# Redesigning a minibinder for a YpoC family protein

The target is a YpoC family protein from Evansella, or possibly one domain of it: MDRRIVSVPPDFHLEPFYKAGDTAELKEDLHSIKEIWQNGHFLSDIAFIYNKNGPLFTPWDNSEEVSKLAYGLWREEGRPQLEDLFKVRNKTEARPLIIMYTAIYIQVMHWVNRQPVKSLQGVTETVSAFQYAPLNVSDRLQYIISSPNQFHAFITLNELYIESGKKWAVFLMKNK

The starting design is a 71-residue minibinder: MSEFEKWKEYQKERKKENKEFFKEALKVLKEYKKNGASKEDIEWFIDVFEPGWYSNDELFDEFLKEAKKLL

Predicted starting complex, target first:
């Protein structure tokens, strides 16, 4: 059982996800991608950097299942939770959920294209270049990242999940 | 440009993109059916399109009509 604290690589230094000096805990005993997502941002991609020569969990090699799980998690848990929080104007608890689901969205956009997230530097432009990227996704992601506690950030994120969820399904079936 | 004009521009571009996407999605779904997809698999595929999102969208209505024939 290997639980390992690593320095977050400079390529992943993008607020609100990580800043210089941050660490991430890599846990081999997590049993599902949902548990991994709930334990920190971009952990599978960071683990790949640190474990290239060892046993690797590579969700980008199982992107159909992972994209279904991500969309399902958003629709069944994230969206309802955020709706309830904004009904009572609880931006404080909404913020970390918006950040987590934005990280998941960025991951799945890469993973559907069979690649890990290698860097968050310029990531909104990287996402916009993928096949089936939503209209104006670069500006929409930049807004969410800059204002992750706002109701409009939640609305924008929901629109991205709805637009991308169907595109992930089509893209993966077409390329199977 | 007013907020209303920005909204109209966004909807126009989204409709153009959706026209090509729904056409391709239907093609992919037909191939999925030919390859042995179950009724439940087809229903799941339709469900990820969140039909309520496309209220009053004639392109989506045509997609939905054709997709349901595969059930």
């Amino acid at each position: 059982m290997d639980r390992r604290i690593v320095s977050v690589p400079p390529d992943f230094h993008l607020e609100p996800f990580y800043k210089a000096g941050d660490t991430a805990e890599l846990k081999e005993d997590l049993h599902s991608i949902k548990e991994i997502w709930q334990n920190g941002h971009f952990l599978s991609d960071i683990a790949f950097i640190y474990n290239k020569n060892g046993p690797l969990f590579t969700p980008w090699d199982n992107s159909e299942e992972v994209s279904k799980l991500a969309y399902g998690l958003w629709r069944e848990e994230g969206r309802p939770q955020l709706e309830d929080l904004f009904k009572v104007r609880n931006k404080t608890e909404a913020r970390p959920l918006i950040i987590m689901y934005t990280a998941i969205y960025i991951q799945v956009m890469h993973w559907v294209n069979r690649q890990p997230v290698k860097s968050l530097q310029g990531v909104t432009e990287t996402v916009s270049a993928f096949q089936y990227a939503p209209l104006n996704v670069s500006d929409r992601l930049q807004y969410i990242i800059s204002s992750p506690n706002q109701f409009h950030a939640f609305i924008t994120l929901n629109e991205l999940y709805i637009e991308s969820g169907k595109k992930w399904a089509v893209f993966l079936m077409k390329n199977k | 440009m007013s907020e209303f004009e920005k909204w109209k521009e966004y909807q126009k571009e989204r409709k153009k993109e959706n026209k090509e996407f729904f056409k391709e999605a239907l093609k992919v779904l037909k191939e999925y059916k030919k390859n042995g997809a179950s009724k439940e698999d087809i229903e799941w595929f339709i469900d990820v399109f969140e039909p309520g999102w496309y209220s009053n969208d004639e392109l989506f209505d045509e997609f939905l009509k054709e997709a349901k024939k595969l059930l």

The site is mostly helical. The target's Ala169, Val170 and Met173 form a nonpolar patch bordered by its Lys166, Lys167 and Lys174, while another target helix presents Lys68, Tyr71 and Arg75, and a loop adds Leu135 and Asn136. The binder meets this surface with two helices and the loop that follows them.

Every structure and outcome here is computed, and nothing is measured in a lab. Each candidate makes replacements in the binder and is compared with the best design so far, from which it is built.

1. Q: Is E50P a gain, a loss or neutral for binding?

A: A predicted loss. In the binder's loop, Glu50 hydrogen-bonds to target Tyr71, rests against target Ile162 and forms a salt bridge with target Arg79. Proline cannot make those polar links and restricts the backbone, either of which may matter. The candidate cannot be placed reliably, so its contacts are unknown.

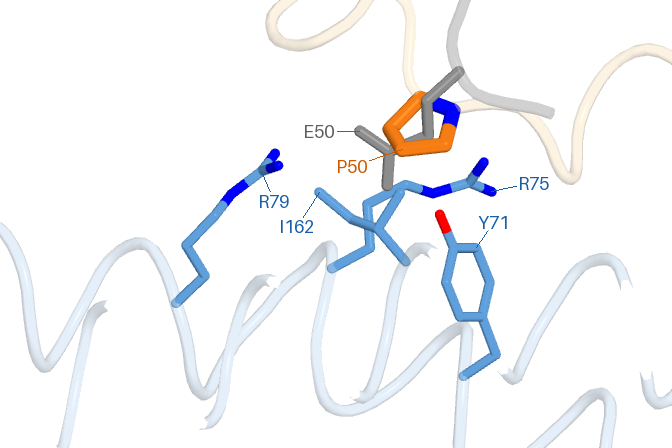
E50P near target Tyr71, Arg75, Arg79 and Ile162, with the old side chain gray, the new one orange and target residues blue. These views use one predicted model apiece and draw its polar contacts as dashes; only those that persist from model to model count as bonds in the text.

2. Q: D41E: keep or toss, binding-wise?

A: Either, as predicted binding is about the same. Neither acid holds a steady target contact from this spot on the binder's second helix. Asp41 stays.

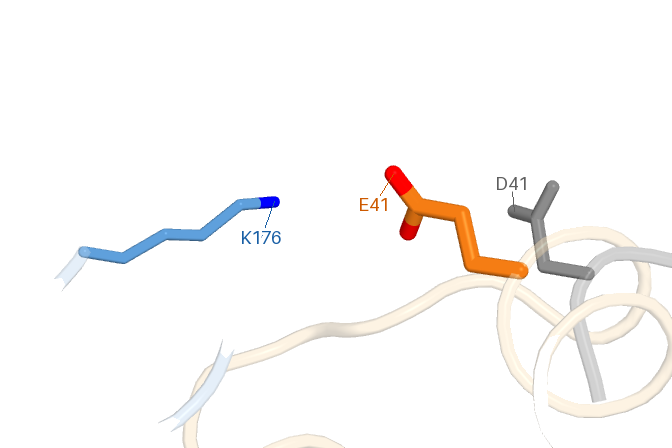
D41E, shown with target Lys176.

3. Q: Does A25V reduce the binder's affinity for the target?

A: Yes, predicted affinity falls sharply. Ala25, on the binder's first helix, only grazes target Val170. Branched valine may be too bulky for the space, though there is no trustworthy model of the new complex to confirm it.

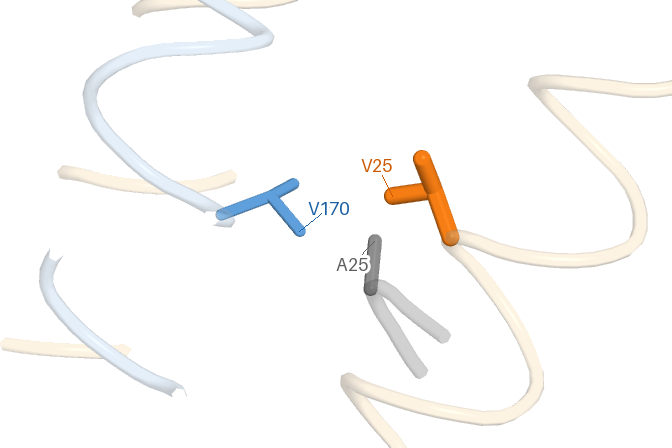
A25V beside target Val170.

4. Q: Is E13M likely to harm binding?

A: No, it is predicted to be neutral. On the first helix, methionine settles against target Leu135, which Glu13 only brushes, and binder Glu17 joins it there. The added contact brings no clear benefit, so Glu13 stays.

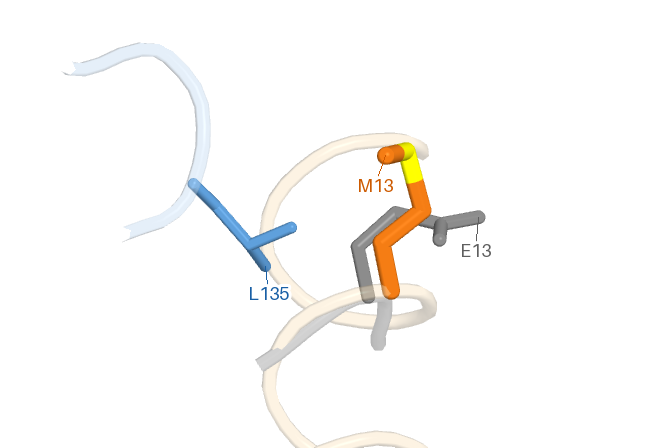
E13M beside target Leu135.

5. Q: Do F22K, V48K, E50D and W53F together make the association less stable?

A: Yes, it is predicted to be less stable. Binder Phe22 has no steady target contact, but Val48 leans on target Lys166, where another lysine could be repelled. Shortening binder Glu50 may strain its polar links, and phenylalanine offers less surface than Trp53 to target Glu159 and Ile162. The new arrangement is uncertain, and no single replacement can be blamed.

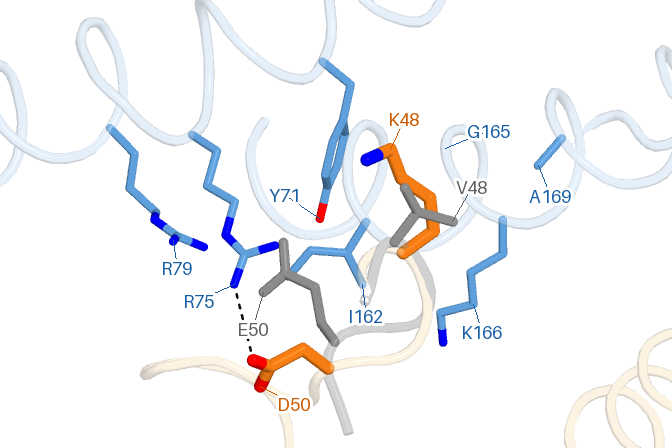
V48K and E50D among target residues including Tyr71, Arg79, Ile162 and Lys166.

6. Q: Is binding lower or higher after Y32H?

A: Higher, by prediction, and this becomes the best design so far. Both rings reach from the first helix to target Met173, while binder Tyr10 gains contact with target Asn136. The smaller ring may let the helix seat more comfortably.

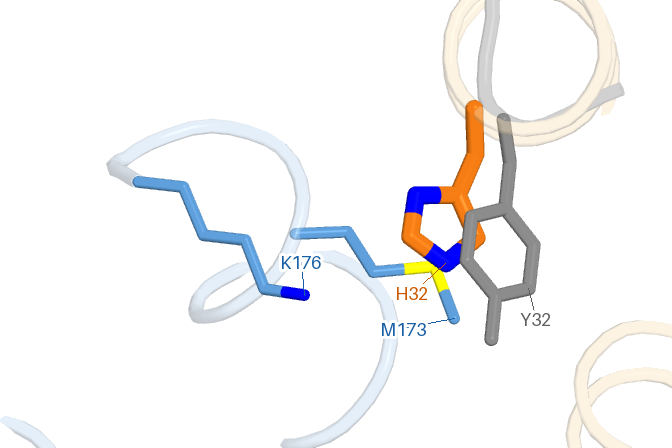
Y32H near target Met173 and Lys176.

7. Q: Is E13L with E17S a gain, a loss or neutral?

A: A loss in computed binding. Binder Glu17 forms a salt bridge with target Lys167, which the short, uncharged serine hardly reaches. Leu13 only skims target Leu135, where Glu13 sits snugly in the best design so far. The lost charge pair is a plausible cause, but it is not tested alone.

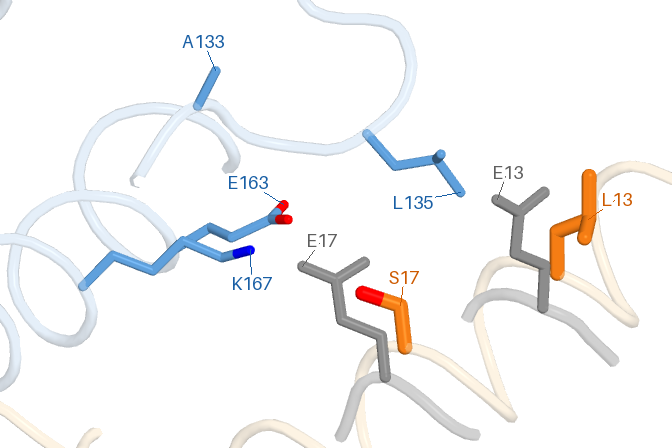
E13L and E17S with target Ala133, Leu135, Glu163 and Lys167.

8. Q: V48I: keep or toss?

A: Keep; predicted binding improves, and Ile48 is carried forward. Both side chains lie against target Tyr71 and Lys166 from the second helix. Isoleucine's extra carbon probably fills the space between the ring and the lysine's hydrocarbon stem better, even as binder Tyr10 loses its contact with target Asn136.

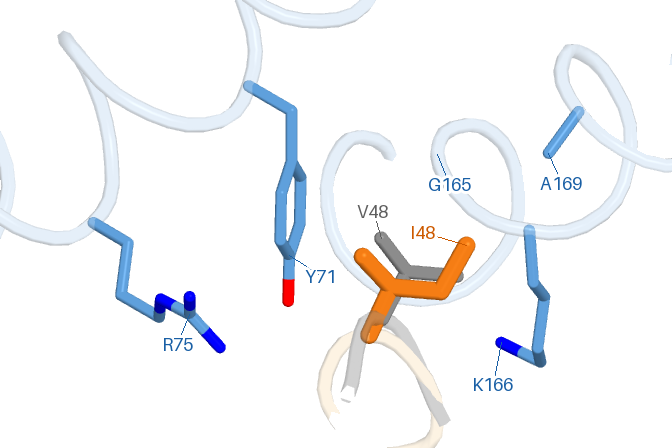
V48I among target Tyr71, Arg75, Gly165, Lys166 and Ala169.

9. Q: Does W53N reduce affinity?

A: Yes, it reduces modelled affinity. In the binder's loop, Trp53 covers target Glu159, Ile162 and Glu163, whereas asparagine finds no lasting partner. Binder Glu50 also slips off target Ile162, so that nonpolar side chain appears to lose useful cover.

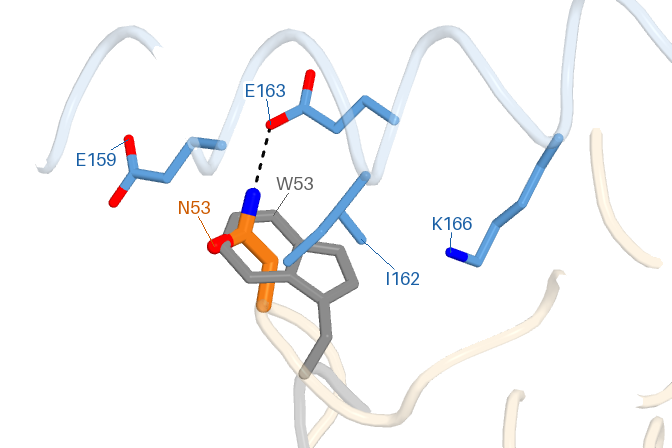
W53N with target Glu159, Ile162, Glu163 and Lys166.

10. Q: Is E13K likely to harm binding?

A: Yes, it is expected to be harmful. Glutamate and lysine both make only glancing contact with target Leu135, so the contacts do not explain the result. Reversing the charge near a lysine-rich site is one possible reason.

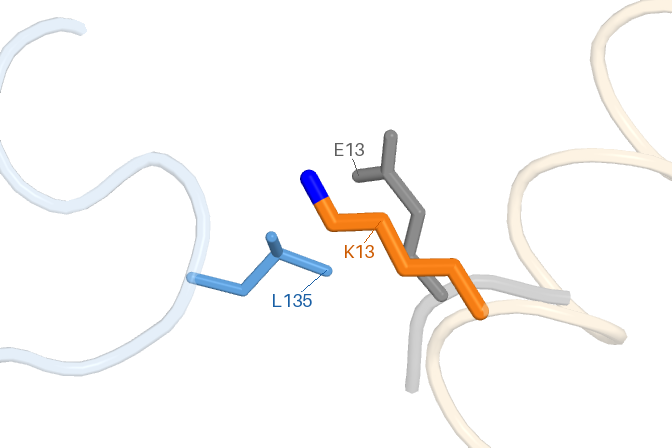
E13K beside target Leu135.

11. Q: Do E17H, F21L, H32Y and W53N make the association less stable?

A: Yes, computed stability drops. His17 gives up the salt bridge to target Lys167, Asn53 again loses the tryptophan's contacts, and binder Glu50 loses its polar links to target Tyr71 and Arg79. Leu21 keeps the phenylalanine's partners, and Tyr32 adds a hydrogen bond to target Lys176. Earlier single replacements cast suspicion on W53N and H32Y, but the effects here cannot be separated.

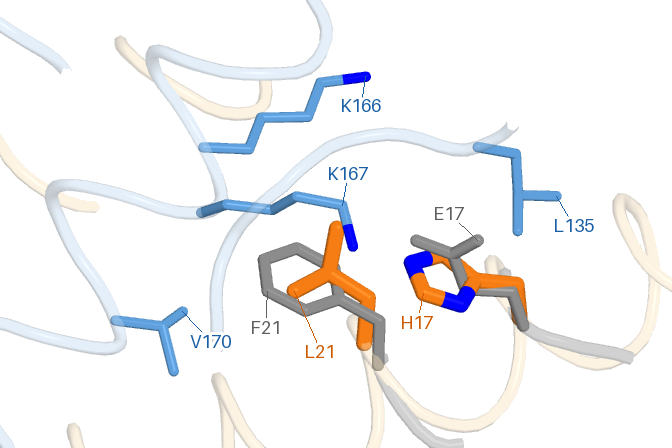
E17H and F21L with target Leu135, Lys166, Lys167 and Val170.

12. Q: Is binding lower or higher after F49Q?

A: Much lower, by prediction. Gln49 still meets target Lys166 from the second helix, but its neighbors shift. Despite some new contacts elsewhere, binder Ile48 leaves target Lys166, and binder Trp53 leaves target Glu159 and Ile162. The phenyl ring probably braces this region in a way that a flexible, polar side chain cannot.

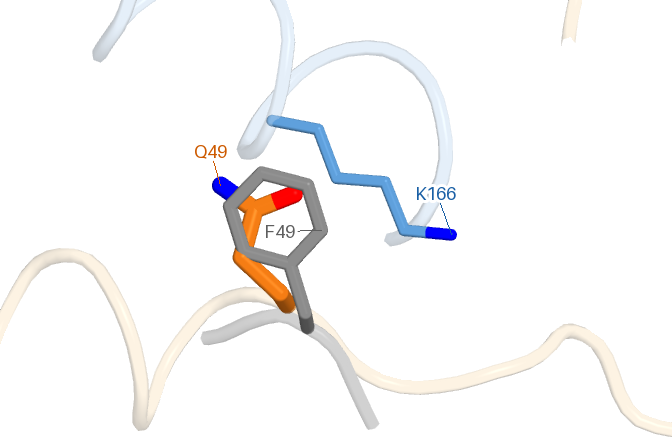
F49Q beside target Lys166.

13. Q: With His32 and Ile48 now in the binder, is D41E a gain, a loss or neutral?

A: A predicted loss this time. Position 41 still has no steady target contact, yet binder Ile48 and Tyr54 lose their links to target Lys166 as other contacts form. The effect seems indirect and dependent on the surrounding sequence.

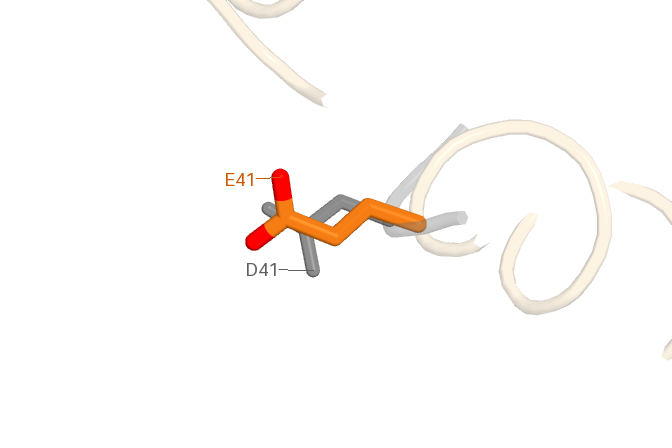
D41E on the binder, with no target residue close enough to draw.

14. Q: F21L, E31Q, F45L and D47E: keep or toss?

A: Keep; modelled binding improves, and all four are carried forward. Leu21 retains target Lys166, Lys167 and Val170, while Leu45 retains target Ala169 and Met173 but releases Val170. Glu47 preserves the salt bridge to target Arg75 without the backbone hydrogen bond, and binder position 31 stays off the interface. Binder Glu50 loses its links to target Tyr71 and Arg79, so these look dispensable here. The leucines may fit better, but the contacts give no clear reason for the gain.

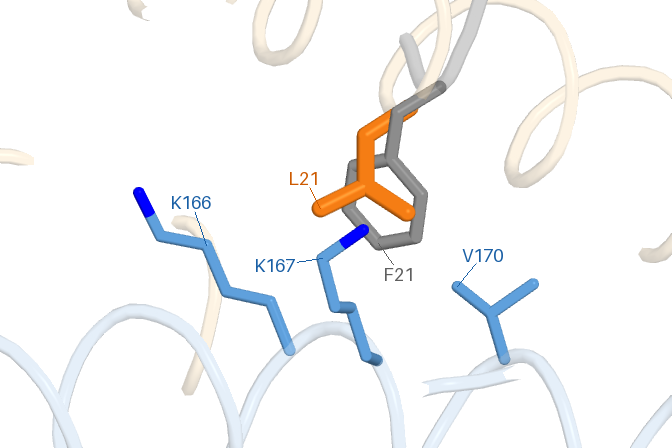
F21L with target Lys166, Lys167 and Val170.

15. Q: Do E40A, W44F, E47D and I48V reduce affinity?

A: Yes, predicted affinity falls. Contacts from these second-helix positions change little: Ala40 now brushes target Lys68, Phe44 keeps target Lys68 and Tyr71 and adds Ala169, and binder positions 47 and 48 keep their partners. Smaller side chains may fill the interface less well, which fits the earlier preference for Ile48, though none is isolated here.

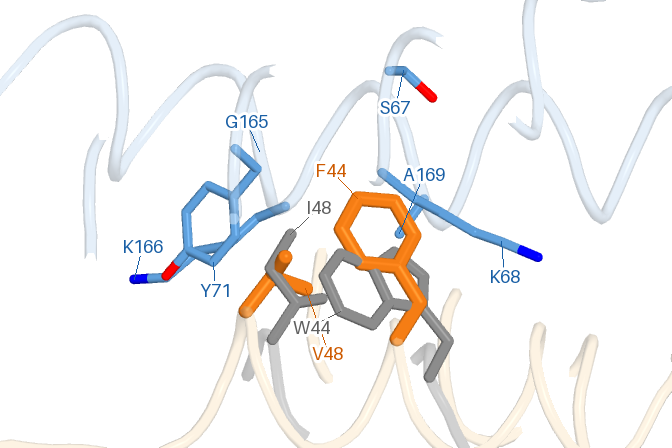
W44F and I48V among target residues including Lys68, Tyr71, Lys166 and Ala169.

16. Q: Are Y10F and H32A likely to harm binding?

A: No, they are predicted to help, and both are kept. On the first helix, Phe10 nestles against target Leu135, Asn136 and Arg140, which tyrosine only grazes. Ala32 meets target Met173, which His32 no longer holds steadily, and binder Asn18 gains a hydrogen bond to target Lys166. Shedding a hydroxyl and a ring may let the helix lie closer, but the credit belongs to the pair.

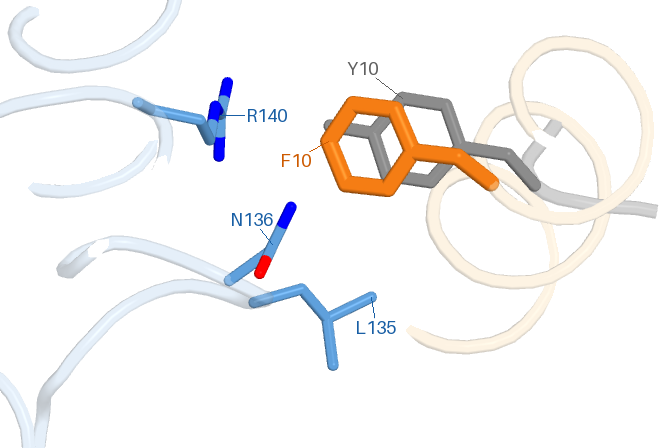
Y10F with target Leu135, Asn136 and Arg140.

17. Q: Does E47Y make the association less stable?

A: No, computed stability is about the same. Binder Glu47 by now scarcely reaches target Arg75. Tyrosine lies against target Tyr71 and Arg75, with a backbone hydrogen bond to that arginine and another hydrogen bond to target Glu76. The extra contacts bring no evident advantage, so Glu47 stays.

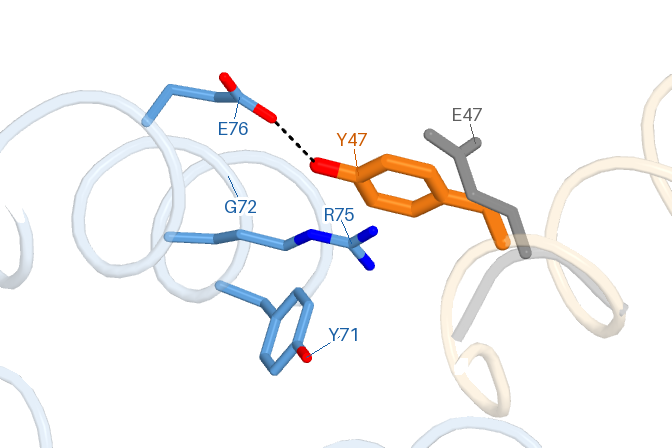
E47Y with target Tyr71, Gly72, Arg75 and Glu76.

The best design overall is candidate 16, carrying Y10F, F21L, E31Q, Y32A, F45L, D47E and V48I. Its interface is modelled with confidence, and it is predicted to bind far better than the start.

Its sequence is: MSEFEKWKEFQKERKKENKELFKEALKVLKQAKKNGASKEDIEWLIEIFEPGWYSNDELFDEFLKEAKKLL

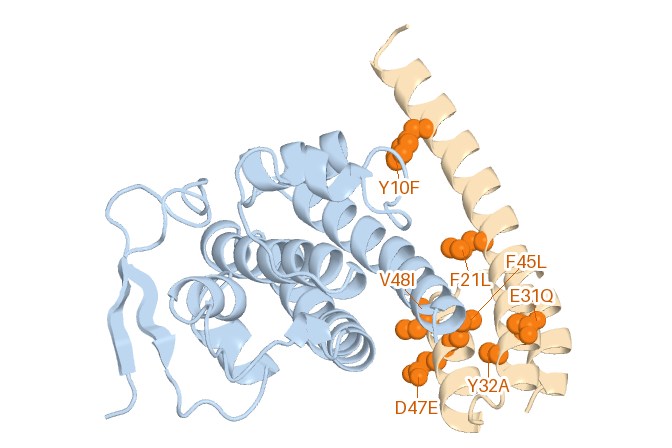
The final complex, with the target pale blue, the binder pale orange and side chains that differ from the start as orange spheres.

For this target, the predictions favor a closely fitted nonpolar face. The binder's Val28, Leu29, Ala32 and Leu45 gather around target Met173, and its Leu21, Ile48 and Phe49 surround target Lys166. Binder Trp44 spans target Lys68 and Ala169, and binder Phe10 covers the target's Leu135 loop. Single replacements support isoleucine over valine at binder position 48, phenylalanine over glutamine at 49 and something smaller than tyrosine at 32; Phe10, Ala32 and the new leucines are supported only in combination.

Around that face, the favored design pairs opposite charges: binder Glu17 with target Lys167, binder Glu24 with target Lys174, and binder Arg14 with target Glu159 and Glu163. In the binder, the predictions argue most strongly against enlarging Ala25 to valine or making Phe49 polar. They also disfavor lysine at 13, proline at 50 and asparagine at 53, even though those positions make no steady target contact in the final model.